How can a nanobody grip a surface where greasy and charged side chains lie side by side? This site on a BrnT family toxin from Alphaproteobacteria mixes the two along its strands, loops and helices, so a binder must cover hydrocarbon without stranding polar groups. All structures here are computed, and each verdict on binding comes from scoring them, not from measurement.

The target sequence is: MDLEYDEEKRQRTLRERGLNFSDATKVFDSLEIELVDDRFDYGEVRIISFGQIDDRPVAIVWTPRGTHRRRIISMRYVHEREIEARKRALD

The starting nanobody is: QVQLQESGGGLVQAGGSLRLSCAVSGISFSKYSAYWYRQAPGKQRELVAIIAINNGIYYADSAKGRFTISRDNTKNTVYLQMDNLKPEDTAVYYCNAIRRSGDYWGQGTQVTVSS

Predicted complex (target, then binder):
Amino acid sequence: MDLEYDEEKRQRTLRERGLNFSDATKVFDSLEIELVDDRFDYGEVRIISFGQIDDRPVAIVWTPRGTHRRRIISMRYVHEREIEARKRALD
Amino acid sequence: QVQLQESGGGLVQAGGSLRLSCAVSGISFSKYSAYWYRQAPGKQRELVAIIAINNGIYYADSAKGRFTISRDNTKNTVYLQMDNLKPEDTAVYYCNAIRRSGDYWGQGTQVTVSS
Repeated sequence: MDLEYDEEKRQRTLRERGLNFSDATKVFDSLEIELVDDRFDYGEVRIISFGQIDDRPVAIVWTPRGTHRRRIISMRYVHEREIEARKRALD
Repeated sequence: QVQLQESGGGLVQAGGSLRLSCAVSGISFSKYSAYWYRQAPGKQRELVAIIAINNGIYYADSAKGRFTISRDNTKNTVYLQMDNLKPEDTAVYYCNAIRRSGDYWGQGTQVTVSS
């Protein structure tokens, strides 16, 4: 799996949130829940994956690019309450 | 070791139906999303459908209303029901189980839709 992203946005997210897009694989390897975001027509599929970095919950918004690449669109810390609420909303 | 095996492809007339299966071993679908892709000759592989861990579902515009993705966690199998098939649905269909440490693909199953 290869990652791609907007480099300027990666740097801004790292500065402002302490999250590096290049660490997205840690979230994917600790995946707890994954959602498809269909609330808007983004022109491409948007997937929200919830996992952890160093025992802190993190959400990633991403989209598939080709067969082996994932474009990272955003990363943020979340509370475990949000993960549980999203699991319930999809039941 | 993760293995995926697609089946259920074949030759069908336009308007017909096929049900594709993807048998998975080495992982549990309760922990991973499953994807169906297709690749027509001379085209890039394109996403057809997703079933997420929590059963959230996405269809590409080309599949909406005609294709249904589902899974049976007791059989560790993902299905793609394809109805009202059209010649432009002719492609090799691939299932994929996405995990960080690696992408896992089947070998594909050919679907050919004749007019």

Numbering runs sequentially along each chain, without an antibody scheme. Every mutation is in the binder, and the starting nanobody is the first running best.

What happens when glycine 56 is changed to valine in CDR2? The modelled interface deteriorates. Gly56 has no steady target contact, yet with valine the complex cannot be placed reliably. Contacts do not explain this, though the loop may need glycine's flexibility.

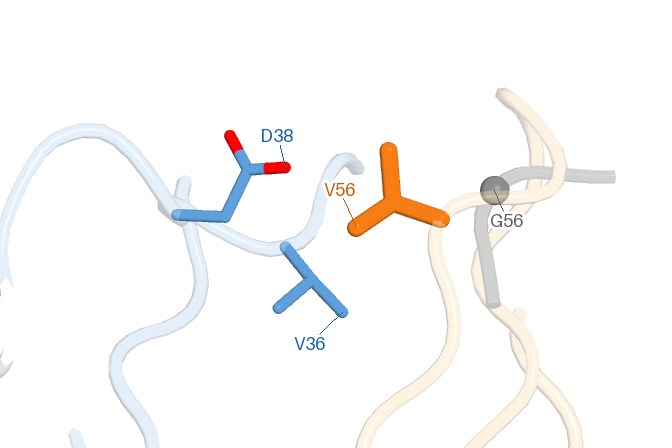
Glycine 56 to valine near target Val36 and Asp38, with the old side chain gray, the new one orange and the target's residues blue. In every panel, a dashed line is a polar contact in that particular model; the discussion ignores those that don't recur across predictions.

How does serine 101 to tyrosine fare in CDR3? Predicted binding is weaker. The backbone of Ser101 hydrogen-bonds to target Asp29, on a helix, whereas the tyrosine design has no dependable binding mode. The ring may be too bulky here.

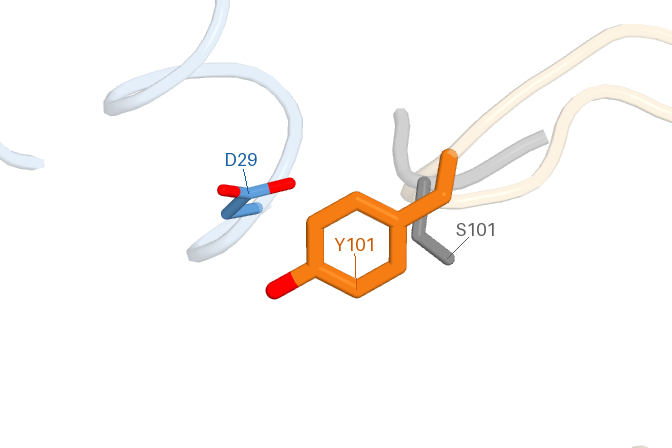
Serine 101 to tyrosine beside target Asp29.

What about isoleucine 53 to phenylalanine, asparagine 54 to threonine and glycine 102 to aspartate together? The design is inferior by the score. Originally, Ile53 touches target Leu31 and Glu34, Asn54 touches target Ile33 and Leu90, and Gly102 has no steady partner. The new arrangement is uncertain, and no single mutation can be blamed.

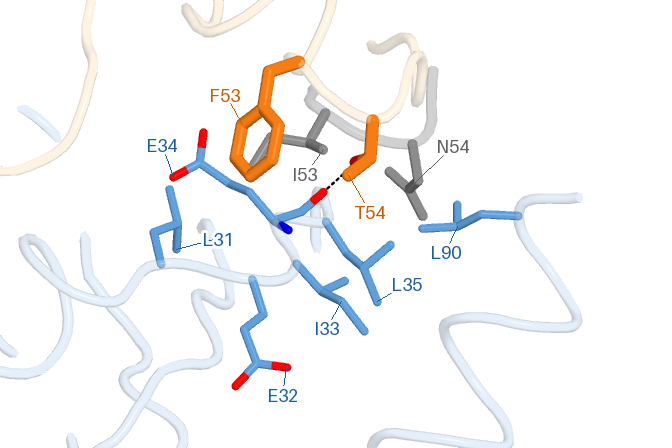
Isoleucine 53 to phenylalanine and asparagine 54 to threonine, near target Leu31 through Leu35 and Leu90.

Suppose isoleucine 53 to phenylalanine comes with isoleucine 98 to methionine and arginine 99 to tyrosine? The modelled interface improves. In CDR2, Phe53 keeps target Leu31 and Glu34 and adds Glu32 and Ile33, plausibly because a broad ring covers more of the strand. In CDR3, position 98 trades target Arg70 for Trp62, a suitable partner for methionine, while position 99 still has no steady contact. Framework Trp105 gains a hydrogen bond to the backbone of target Thr67. Credit cannot be divided, and all three mutations enter the running best.

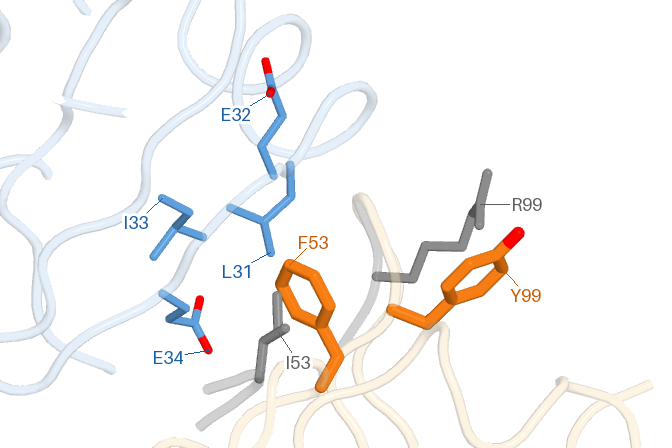
Isoleucine 53 to phenylalanine and arginine 99 to tyrosine, with target Leu31 through Glu34.

What does asparagine 54 to threonine do alone? The modelled interaction gets stronger, and the mutation is kept. Like asparagine, threonine touches target Ile33 and Leu90 and hydrogen-bonds to the Glu34 backbone. It also nestles against Glu34 and adds a backbone-to-backbone bond with it, although binder Leu47 loses target Val45. Threonine's preference for extended backbones may suit this strand pairing. In hindsight, Asp102 becomes the likeliest culprit in the earlier combination.

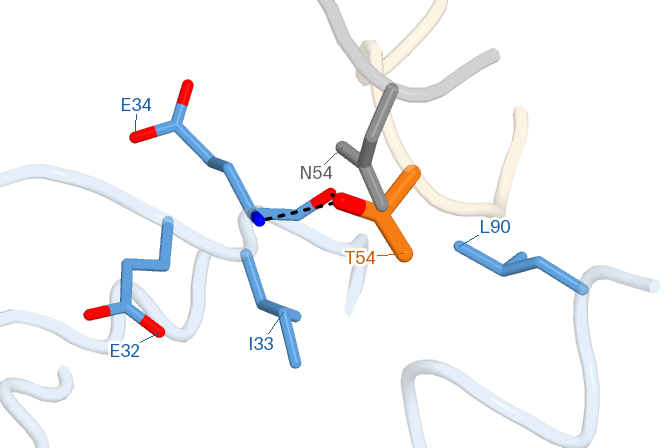
Asparagine 54 to threonine, with target Ile33, Glu34 and Leu90.

Where does serine 101 to phenylalanine lead? Predicted binding is much weaker. The ring reaches target Met1, Leu3 and Thr25, and the backbone bond to Asp29 survives, but the side-chain hydrogen bond that serine now makes to Asp29 disappears. A small hydroxyl seems worth more here than added hydrophobic contact.

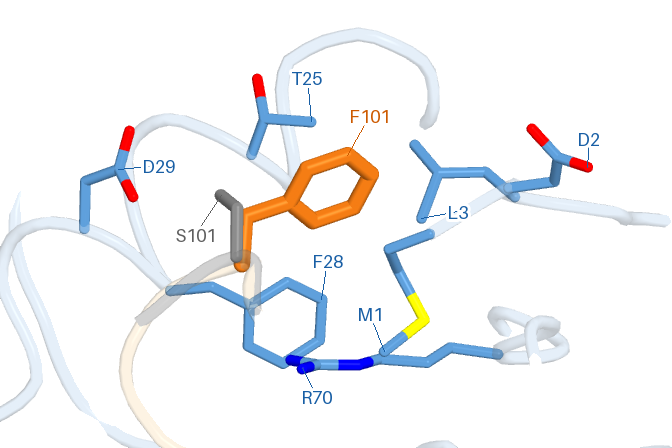
Serine 101 to phenylalanine among target Met1, Leu3, Thr25 and Asp29.

What follows from serine 33 to histidine, isoleucine 50 to valine and arginine 100 to glutamine? The modelled interface deteriorates sharply. In the running best, Ser33 of CDR1 hydrogen-bonds to target Glu34, Ile50 touches Val45, and Arg100 lies against Asp29 while its backbone bonds to target Arg70. With all three replaced, no trustworthy complex emerges, leaving the cause unresolved.

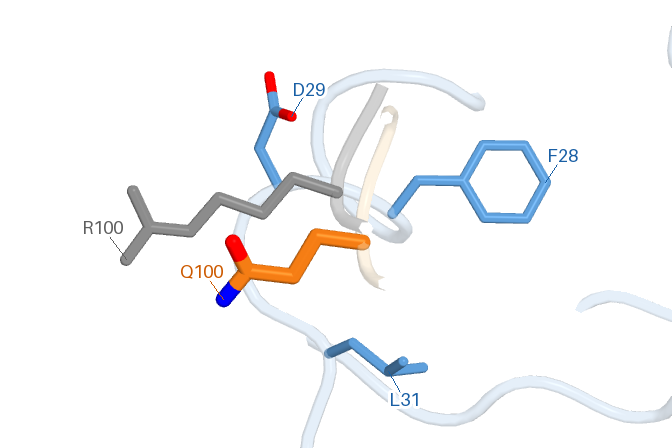
Arginine 100 to glutamine near target Phe28, Asp29 and Leu31.

How do isoleucine 50 to leucine, tyrosine 58 to isoleucine and arginine 100 to glycine compare? They are far inferior by the score. Leu50 only grazes target Val36 and Val45, though Ile58 reaches both. Gly100 retains the backbone bond to target Arg70 but gives up Asp29. Removing a positive side chain beside that acid may contribute, as may the looser fit at position 50.

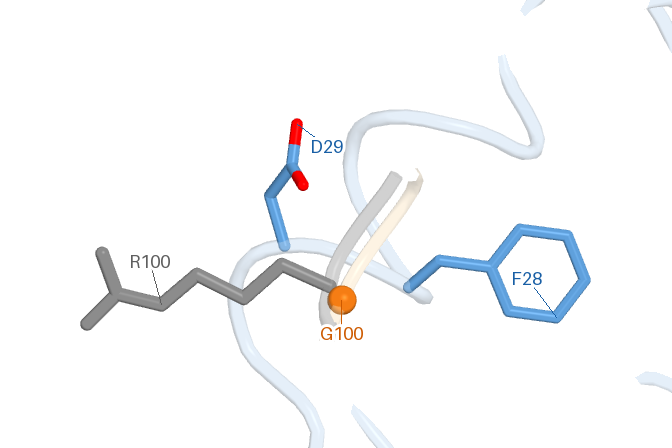
Arginine 100 to glycine, with target Phe28 and Asp29.

And phenylalanine 53 to tryptophan, asparagine 55 to alanine and serine 101 to tyrosine? The modelled interaction gets much weaker. Trp53 covers the same target residues as phenylalanine, and Ala55 preserves backbone bonds to target Glu34 and Val36. Tyr101 reaches target Met1 and Thr25 but loses its hydrogen bonds to Asp29. Given its earlier result alone, tyrosine is the leading suspect.

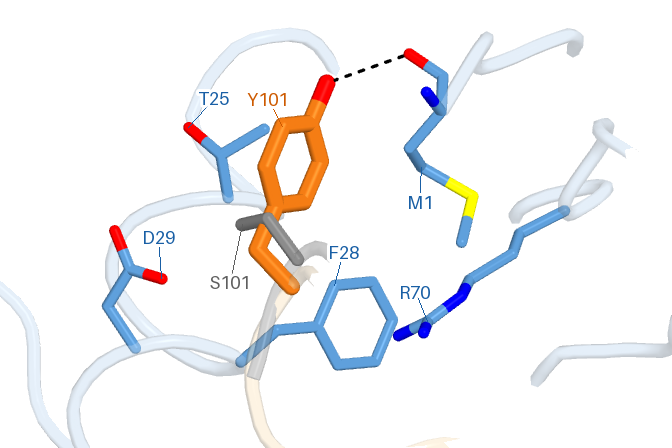
Serine 101 to tyrosine, with target Met1, Thr25 and Asp29.

What comes of isoleucine 50 to valine, tyrosine 58 to histidine and aspartate 103 to tyrosine? Predicted binding is essentially unchanged, and the running best stands. Val50 merely brushes the target, while His58 maintains contact with Val45. Tyr103 gives up the salt bridge to target Arg70 but lies against Met1, Thr67, His68 and Arg70 and hydrogen-bonds to the Arg69 backbone. Gains and losses may cancel.

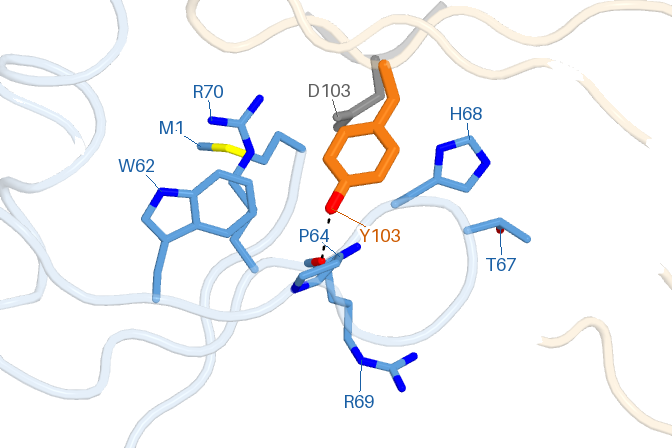
Aspartate 103 to tyrosine among target Met1, Thr67, His68, Arg69 and Arg70.

What is the effect of glycine 56 to asparagine, tyrosine 58 to arginine and serine 101 to glutamate? The modelled interface deteriorates badly, and the binder's placement becomes uncertain. Previously, Gly56 skims target Val36, Tyr58 rests against Val45 and Ser101 bonds to Asp29. Glutamate could repel that aspartate, but the other mutations may matter too.

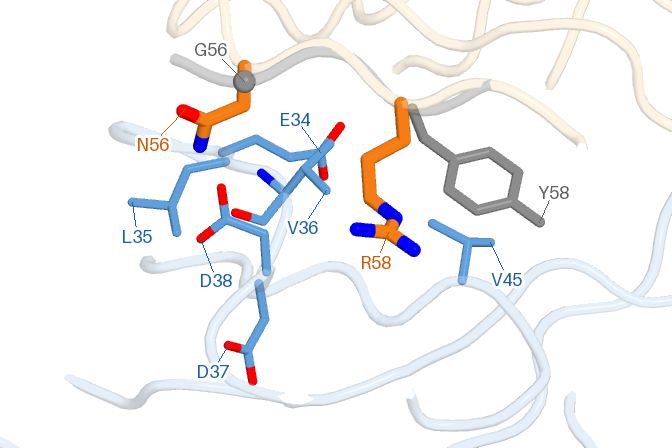
Glycine 56 to asparagine and tyrosine 58 to arginine, laid onto the earlier design's pose near target Val36, Asp38 and Val45.

How about threonine 54 to tyrosine, arginine 100 to methionine and serine 101 to lysine? Predicted binding is far weaker, with no credible docking. These mutations replace Thr54 at the target's Glu34 strand and both binder residues that meet target Asp29. Lysine offers a complementary charge, so size may be a problem at 101, although nothing here isolates it.

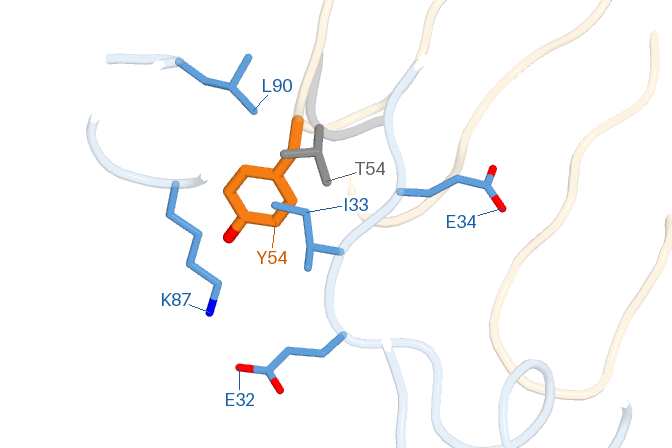
Threonine 54 to tyrosine, with target Ile33, Glu34 and Leu90.

What results from alanine 52 to leucine in CDR2? The design is superior by the score and becomes the running best. Alanine touches only target Leu35, whereas leucine spans Glu34, Leu35 and Val36, and binder Leu47 regains target Val45. The larger hydrophobic side chain probably fills unused space against the strand.

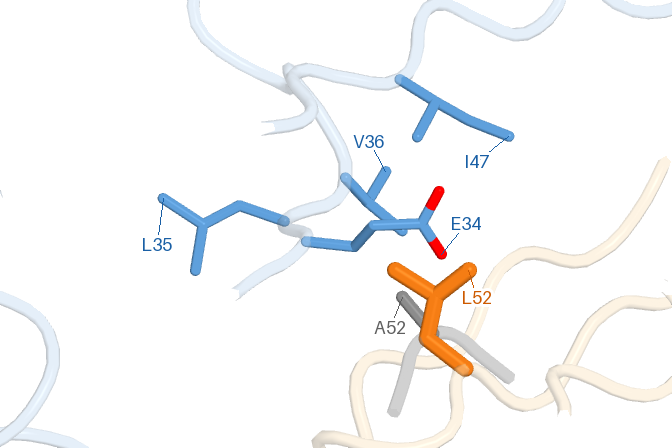
Alanine 52 to leucine beside target Glu34, Leu35 and Val36.

Now what of serine 33 to isoleucine, leucine 52 to isoleucine and aspartate 103 to threonine? The modelled interaction gets far weaker. Ile33 of the binder touches target Glu34, Ile47 and Trp62 but cannot supply serine's hydrogen bond. Ile52 loses target Glu34, and Thr103 forfeits the Arg70 salt bridge with little in return. Leaving these charged target groups less satisfied is a plausible cost.

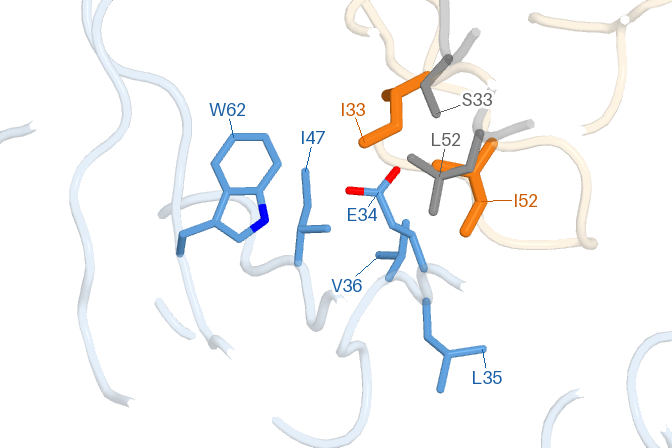
Serine 33 to isoleucine and leucine 52 to isoleucine, with target Glu34, Val36, Ile47 and Trp62.

What does lysine 31 to serine do in CDR1? The modelled interface holds about level. Neither side chain steadily contacts the target, which likely explains the indifference, and lysine stays.

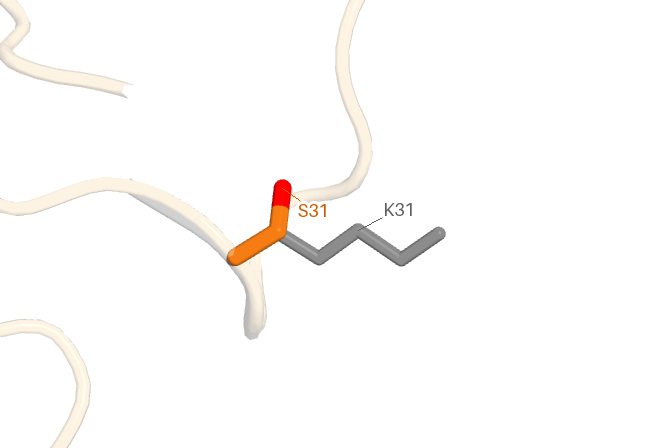
Lysine 31 to serine, with no target residue close enough to draw.

How do leucine 52 to methionine, methionine 98 to isoleucine and glycine 102 to tyrosine perform? Predicted binding is weaker. Met52 keeps leucine's partners and adds target Ile47, but binder Ile50 loses target Val45. Ile98 has only a faint hold on target Trp62, and Tyr102 loses glycine's backbone bond to Arg70. The CDR3 losses may outweigh any gain.

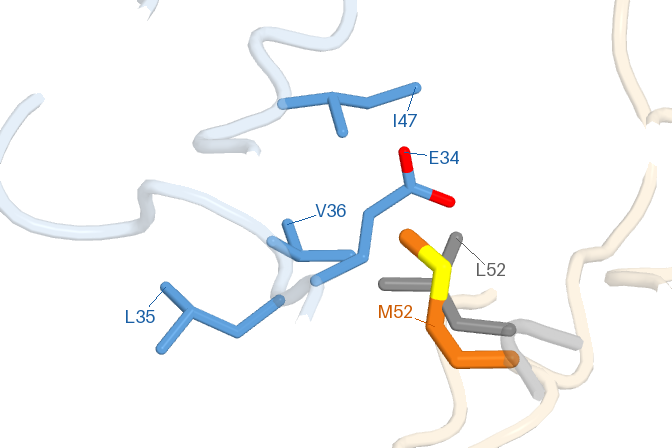
Leucine 52 to methionine, with target Glu34, Leu35, Val36 and Ile47.

What happens with leucine 52 to aspartate, isoleucine 57 to arginine and aspartate 103 to serine? The design is inferior by the score. Asp52 hydrogen-bonds to the backbone of target Val36 but loses Glu34 and puts charge against hydrophobic residues. Position 57 remains marginal, and Ser103 exchanges the Arg70 salt bridge for a bond to the target's Thr67 backbone. Binder Thr54 also loses its side-chain bond to target Glu34. The new bonds apparently do not compensate.

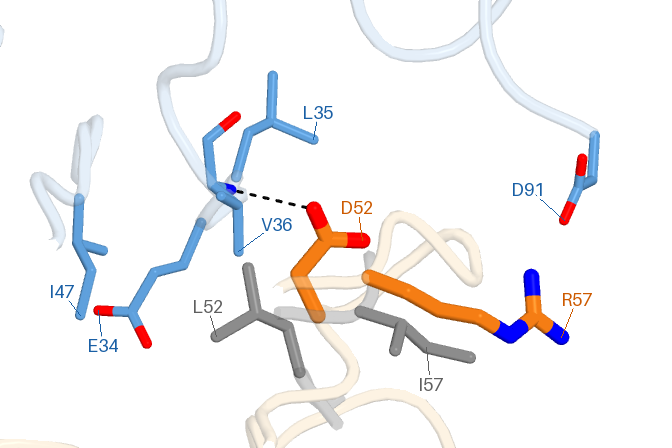
Leucine 52 to aspartate and isoleucine 57 to arginine, near target Glu34, Leu35 and Val36.

The overall best carries Leu52, Phe53, Thr54, Met98 and Tyr99. It is confidently modelled, with predicted binding far stronger than at the start.

Its sequence is: QVQLQESGGGLVQAGGSLRLSCAVSGISFSKYSAYWYRQAPGKQRELVAIILFTNGIYYADSAKGRFTISRDNTKNTVYLQMDNLKPEDTAVYYCNAMYRSGDYWGQGTQVTVSS

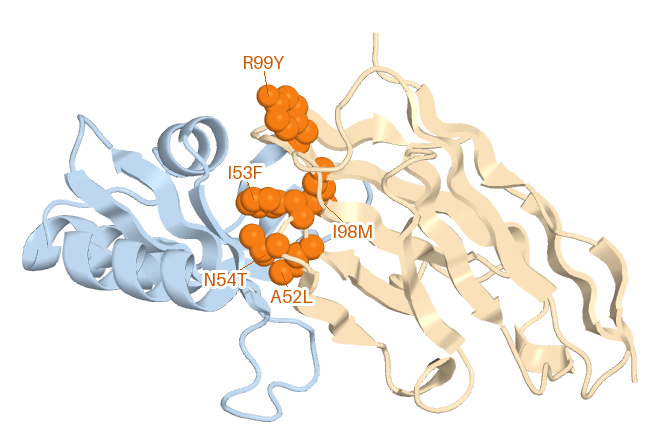
The whole final complex, with the target pale blue, the binder pale orange and side chains that differ from the start as orange spheres.

For this target, the predictions favor a CDR2 fitted closely along target Leu31 through Val36: hydrophobic leucine at 52, an aromatic ring at 53 and compact, hydrogen-bonding threonine at 54. Leucine and threonine each help alone, while phenylalanine and Met98, which meets target Trp62, are supported only in combination. Binder Tyr35, Leu47, Ile50 and Tyr58 cover the hydrophobic patch around target Val45 and Ile47.

Around the charged groups, the predictions favor polar partners: binder Ser33 for target Glu34, Arg100 and small Ser101 for Asp29, and Gly102 and Asp103 for Arg70, with Trp105 holding target Thr67. Tyrosine at 103 is tolerated in one combination. The clearest things to avoid are aromatic bulk at 101 and valine at 56. Less certainly, the models disfavor replacing Gly102, putting charge at 52, or surrendering a polar bond merely to touch more surface.